Mutating a minibinder against a SUKH-4 immunity protein

Our target was a SUKH-4 immunity protein from a Streptomyces toxin-antitoxin system.

Target sequence: MVIALDPADGKVYAFPEGDPLDAYVQLHRDVESLAYTLLAFQEFADACRSGADLDQLETHFKEKINSFDPIPFAAEESEWTRIIEEILEESWSA

Starting binder: SNSAALKIALLALEVVAILVGSEDAEKELEEARKVREEAEKNPDKAEEIVKKFHDEQIKKAKNDEQKKLLTELKKPAITLIDFYLKRKKLN

Predicted complex (target, then binder):
């Protein structure tokens, strides 16, 4: 899978591996959205390690991202959804 | 290998490059993509590679607000790489 920034329109795209070249999807509205999402992710990750309520943390994280960019969690199979699932699995297993 | 966590951590290099480059982002993006490729080929060194690139870009910050943002972006990139490496060790 390829993730790319298009400097001409400022949008962030994901290009699923093995799909037709025209099957790419937008992952973030722009670079600023990706940057703020990374900052919010760090808060989420730190809170997960502190033993807080994981369902509330996940909901809060998604609401925070959606408040400035509805795109990262618009698709169920987005890369951010995958990352959150991996983190929650690790927290449950540990 | 194909972890989303590693992919997004390395994409943060391009975010930093665009923020620093502004109007001239293409040159900084080319450098970031070379660093991304190196980190993908050497996952066990990815934290070192990413930290070095972020520190170099922080020195290029145009003002204190950008410097703060670039500095804050370093930790989530490292956190994502650390999650990736820990999961790889469990396999």
């Amino acid at each position: 899978m390829v993730i790319a920034l298009d400097p001409a329109d400022g949008k962030v795209y994901a290009f699923p591996e093995g799909d037709p070249l025209d099957a790419y999807v937008q992952l973030h509205r722009d670079v600023e959205s990706l940057a703020y999402t990374l900052l919010a992710f760090q808060e989420f990750a730190d809170a997960c390690r502190s033993g807080a309520d994981l369902d509330q943390l996940e909901t809060h994280f998604k609401e925070k991202i959606n408040s400035f960019d509805p795109i990262p969690f618009a698709a169920e199979e987005s890369e951010w959804t995958r990352i959150i699932e991996e983190i929650l699995e690790e927290s449950w297993s540990a | 290998s194909n972890s989303a966590a590693l992919k997004i951590a390395l994409l943060a290099l391009e975010v930093v490059a665009i923020l620093v480059g502004s109007e001239d982002a293409e040159k900084e993006l080319e450098e970031a993509r070379k660093v991304r490729e190196e980190a993908e080929k050497n996952p066990d060194k990815a934290e070192e590679i990413v930290k070095k690139f972020h520190d170099e870009q922080i020195k290029k910050a145009k003002n204190d607000e950008q410097k703060k943002l670039l500095t804050e972006l370093k930790k989530p990139a490292i956190t994502l790489i650390d999650f990736y490496l820990k999961r790889k060790k469990l396999n």

Nobody measured binding here; every structure and every effect is a computed prediction.

We began with E14W and T79S. The binder's E14 lay against target L5, while its T79 touched target F41 and hydrogen-bonded to Q42. Under this pair, predicted affinity went down. No reliable pose emerged, so either the bulky tryptophan or the loss of threonine's methyl group could have been responsible.

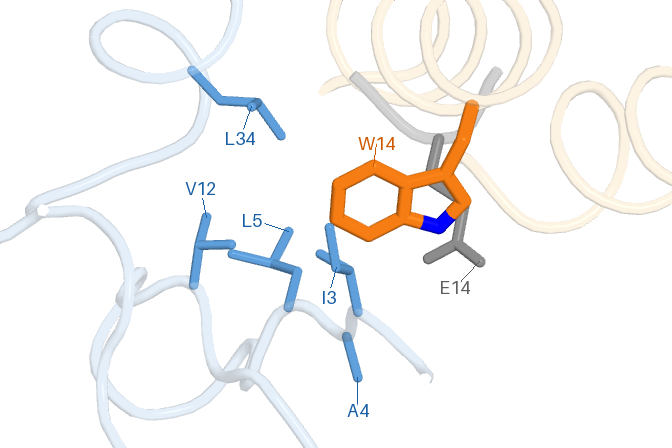
E14W near target I3, L5 and L34, with the old side chain gray, the new one orange and target residues blue. Each close-up shows one of several predicted models, with close polar atoms joined by dashes; the text goes by what most predictions agree on, which may be fewer bonds.

E14R changed the same neighbor of target L5 on its own. Against the running best, still the starting design, it was predicted to leave a much poorer binder. Its placement was uncertain. Perhaps the site suited glutamate's particular length and charge, though the L5 contact alone did not explain that.

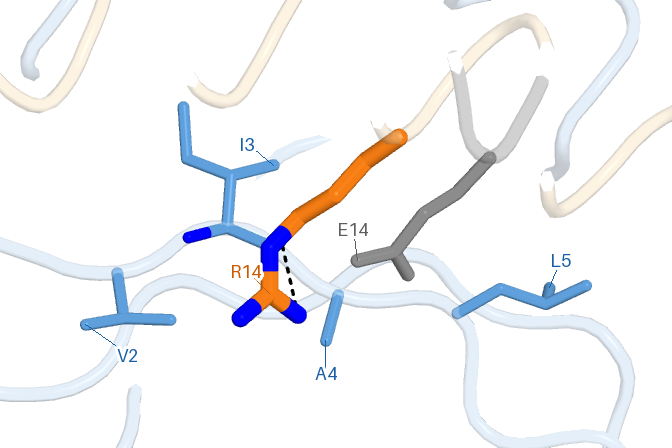
E14R beside target V2, I3, A4 and L5.

K7D and A12S both fell in the binder's first helix, where K7 grazed target M1 and I3, and A12 grazed target L38. Together they were predicted to benefit binding, and both were kept. D7 settled against I3, S12 stayed marginal, and binder F83 gained a contact with target E86. This variant alone could not show which mutation mattered.

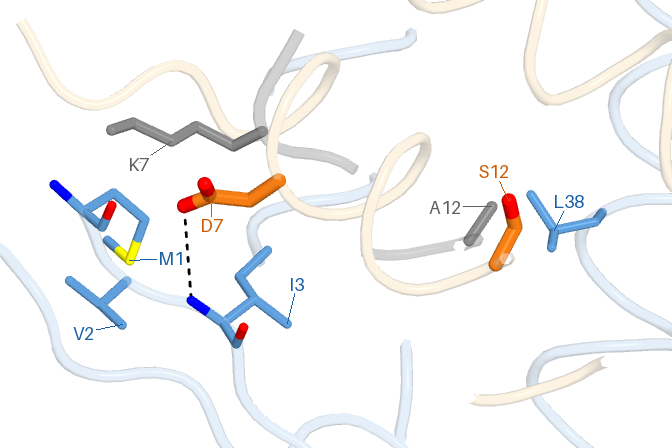
K7D and A12S with target M1, V2, I3 and L38.

Next came D7I and K75S, replacing the binder's contacts with target I3 and Q42, respectively. This variant was expected to bind far more weakly than the running best. It could not be placed with confidence. Position 7 may have needed a polar residue, or serine may have been too short to reach Q42.

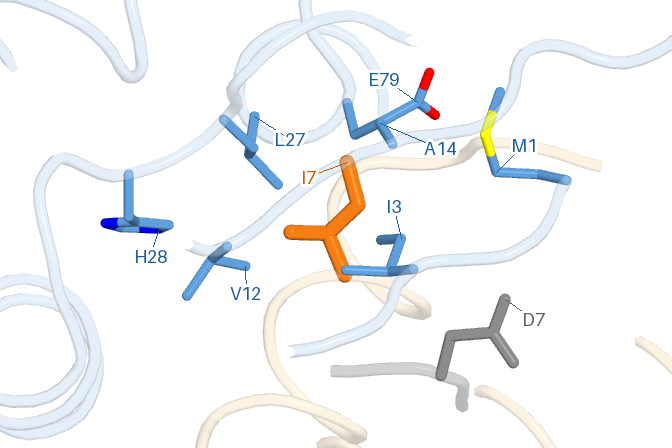
D7I, overlaid on the earlier pose, with target residues including M1, I3 and E79.

D7K put the original lysine back in place of the aspartate touching target I3. Predicted affinity held steady, and D7 stayed. The lysine contacted M1 and I3 and hydrogen-bonded to M1's backbone. Since either charge served, the earlier gain may have owed more to A12S, although serine's faint contact offered no explanation.

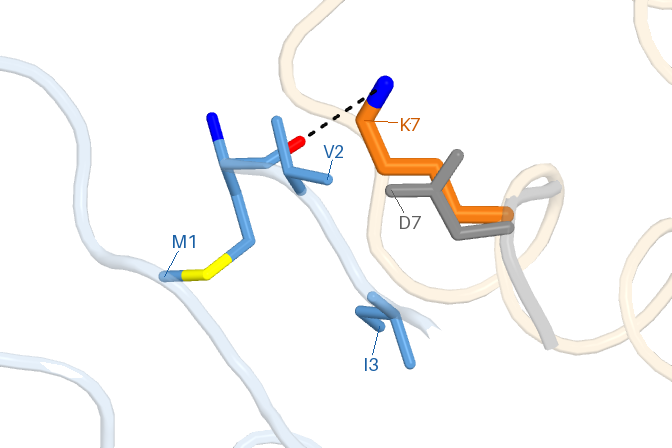
D7K beside target M1, V2 and I3.

A4S altered a binder alanine nestled against target E79 and I83. It was predicted to leave the binder about as good as the running best, and was not adopted. Serine kept the I83 contact and hydrogen-bonded to E79, a bond that may only have repaid the cost of taking those groups from water.

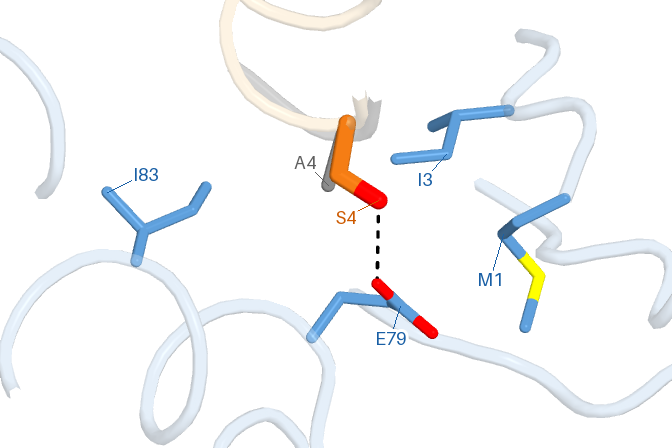
A4S with target M1, I3, E79 and I83.

One residue along, A5K replaced an alanine that only brushed target I83. It was predicted to help binding and joined the running best. K5 lay against I83 and E86 and formed a salt bridge with E86. The backbones of binder S1 and N2 gained hydrogen bonds to target E79 and E86, respectively, while binder F83 lost its E86 contact. Lysine probably suited this spot by offering a hydrocarbon stem to isoleucine and a positive tip to glutamate.

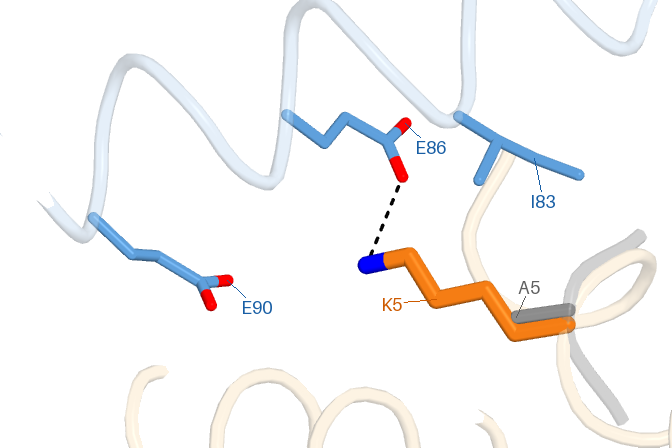
A5K near target I83, E86 and E90.

I8E and L80A changed binder I8, which rested on target I3 and W80, and binder L80, which met target F41. We would expect this variant to bind much more weakly than the running best. No dependable pose was found. Burying a charge and trimming a leucine could each have spoiled the hydrophobic interface.

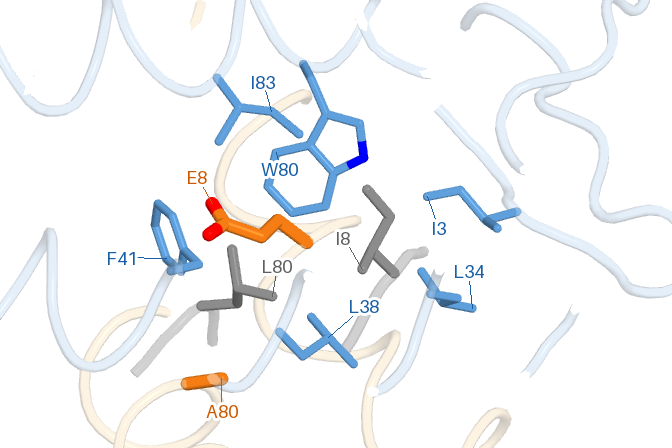
I8E and L80A among target I3, L34, L38, F41, W80 and I83.

S1T came with E14D. The backbone of binder S1 hydrogen-bonded to target E79, and binder E14 by now only skimmed target L5. Under these mutations, computed affinity fell sharply. T1 turned to target R82 and E86, hydrogen-bonding to the latter, while D14 stayed peripheral. Binder L11 gained contact with target I3, but N2 lost its bond to E86, and binder R33 and R36 lost theirs to the backbone of target L5 and I3. Those losses plausibly outweighed the gains, though neither mutation could be singled out.

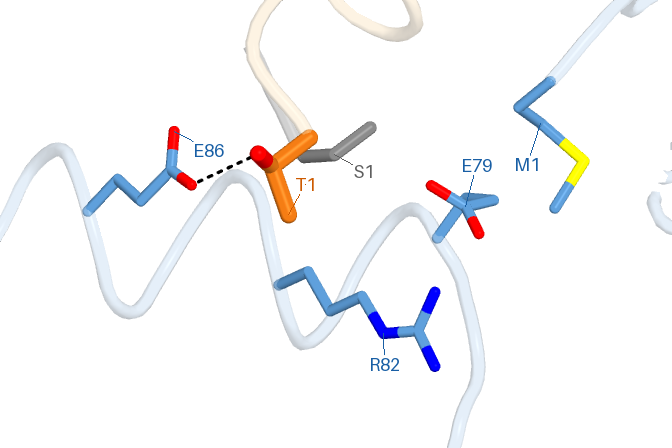
S1T with target M1, E79, R82 and E86.

F83Y added a hydroxyl to a ring in the binder's fourth helix that sat against target F41 and I87. Compared with the running best, it was predicted to make a better binder, and it was carried forward. Tyrosine kept the same partners, so the contacts did not explain the gain. Its hydroxyl may have suited the polar rim of this hydrophobic patch.

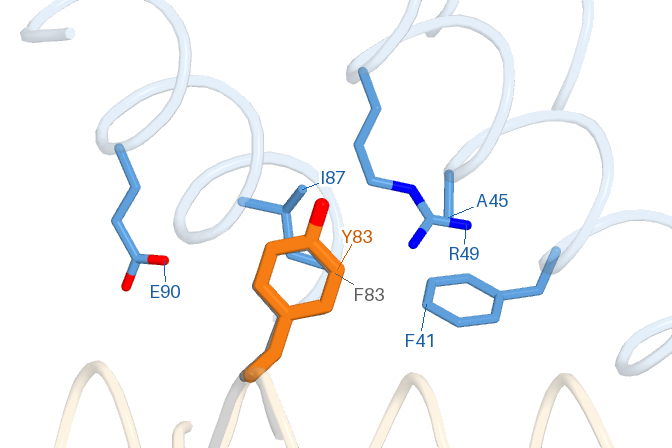
F83Y among target F41, A45, R49, I87 and E90.

E72M replaced a binder glutamate at the very edge of contact with target L39. It was predicted to be severely detrimental to binding. The pose became uncertain, and so faint a contact could not account for that. The glutamate may have mattered to the binder's own structure.

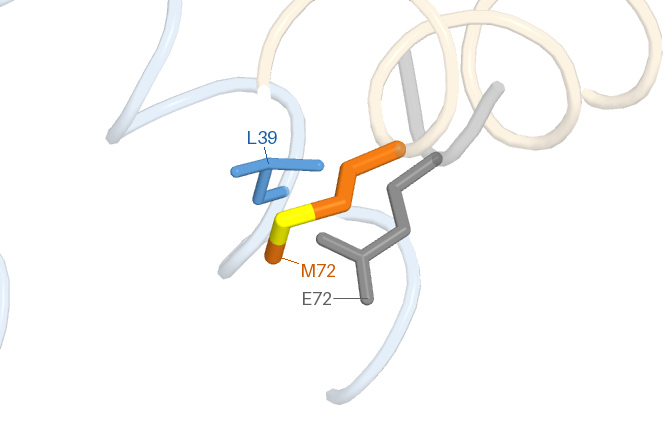
E72M beside target L39.

I8V and L73Y changed binder I8, against target I3 and W80, and binder L73, against target A35, L38 and L39. This variant would presumably bind far more weakly than the running best. It yielded no trustworthy arrangement. Valine may have left a gap, or tyrosine may have crowded the target's helix.

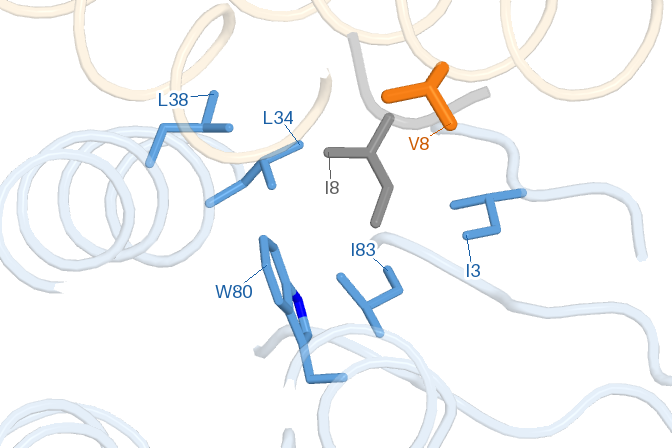
I8V, overlaid on the earlier pose, with target I3, L34, L38, W80 and I83.

A4Y returned to the binder alanine next to target E79 and I83. With this mutation, modelled affinity went down. The binder shifted, bringing Y4 against target L5 and P7, with a backbone hydrogen bond to L5. Binder K5 and L6 found target V2 and I3, but S1 and N2 lost their bonds to target E79 and E86. The original site apparently had room for alanine or serine, but not for a large ring.

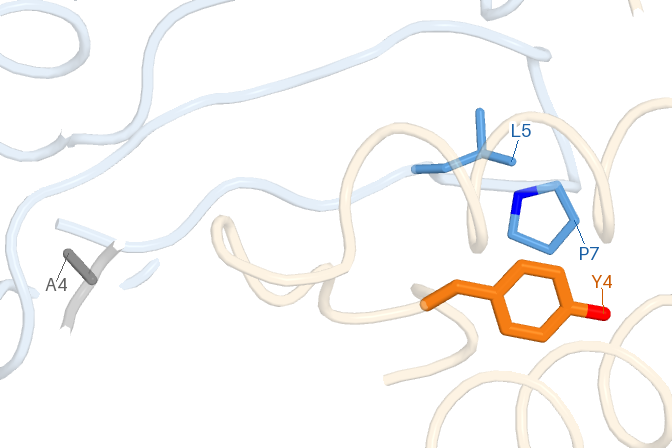
A4Y with target L5 and P7, the old binder overlaid on the new pose.

P76A replaced a binder proline touching target L38 and Q42. The prediction was a binder essentially unchanged from the running best, so proline stayed. Alanine kept L38 and made a backbone hydrogen bond to Q42. Binder L69 and E72 gained contact with target L39, while binder I18 lost target L5 and R33 lost both L5 and P7. Gains and losses seemed to cancel.

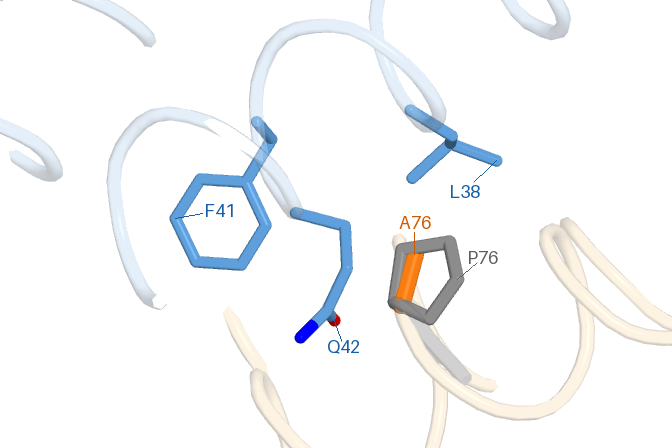
P76A with target L38, F41 and Q42.

R87I changed a binder arginine that touched target E86 and E90 and formed salt bridges with E89 and E90. It was predicted to do great harm to binding. No convincing pose remained. A short, uncharged side chain could not pair with that acidic cluster, which was the likely reason.

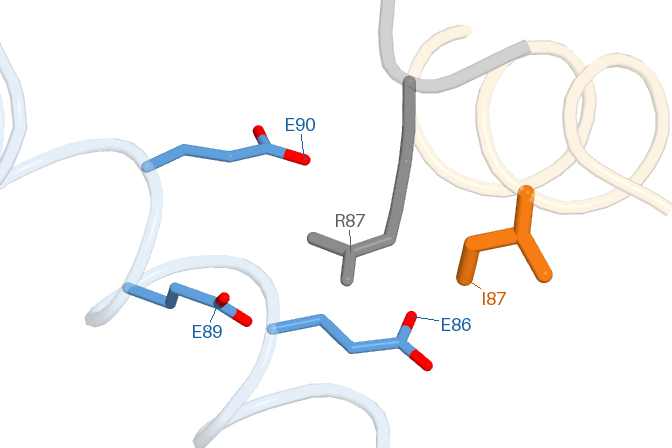
R87I, overlaid on the earlier pose, with target E86, E89 and E90.

S1I replaced the binder's N-terminal serine, now hydrogen-bonded to target E79 through both backbone and side chain. This variant was expected to bind much more weakly than the running best. I1 found no stable partner, binder N2 lost its bond to target E86, and binder A4 lost contact with E79. As the threonine variant had also hinted, a branched residue here may have unsettled the start of the helix.

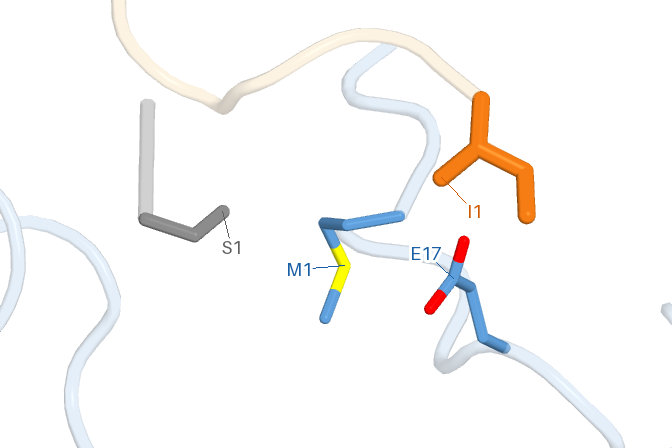
S1I with target M1 and E17, the old binder overlaid on the new pose.

The best design overall carried A5K, K7D, A12S and F83Y. It had a confidently modelled interface and was predicted to bind far better than the starting design.

Its sequence: SNSAKLDIALLSLEVVAILVGSEDAEKELEEARKVREEAEKNPDKAEEIVKKFHDEQIKKAKNDEQKKLLTELKKPAITLIDYYLKRKKLN

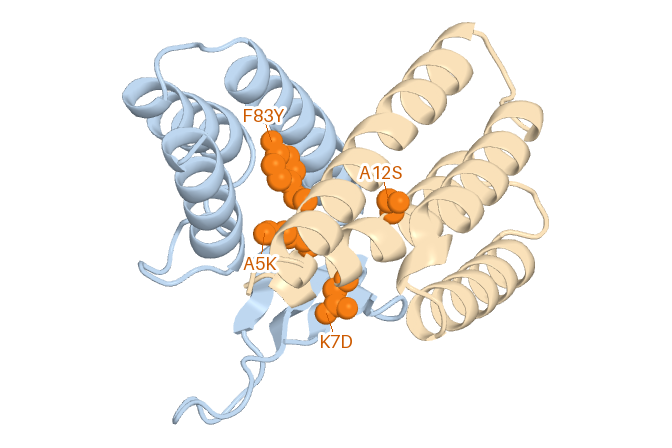
The final complex, with the target pale blue, the binder pale orange and side chains that differ from the start as orange spheres.

So what did this target want? The predictions favored a hydrophobic center. Binder I8, L11, V15, I18 and L19 covered target I3, L5, V31, L34 and W80, while L73, P76, T79, L80 and Y83 covered the helix from target A35 to Q42. At position 83, tyrosine was preferred to phenylalanine.

Around that center, they favored polar anchors: lysine at binder position 5 and arginine at 87 for the target's E86, E89 and E90, serine at 1 for target E79, and R33 and R36 for the backbone of the target's N-terminal strand. Position 4 needed to be small, position 7 accepted either charge, and position 76 took proline or alanine. The models argued against a large ring at 4, isoleucine at 1 or 87, and replacing the glutamates at 14 and 72, however peripheral they looked. Resizing or charging the central hydrophobic residues also looked risky, though that was only tested in pairs.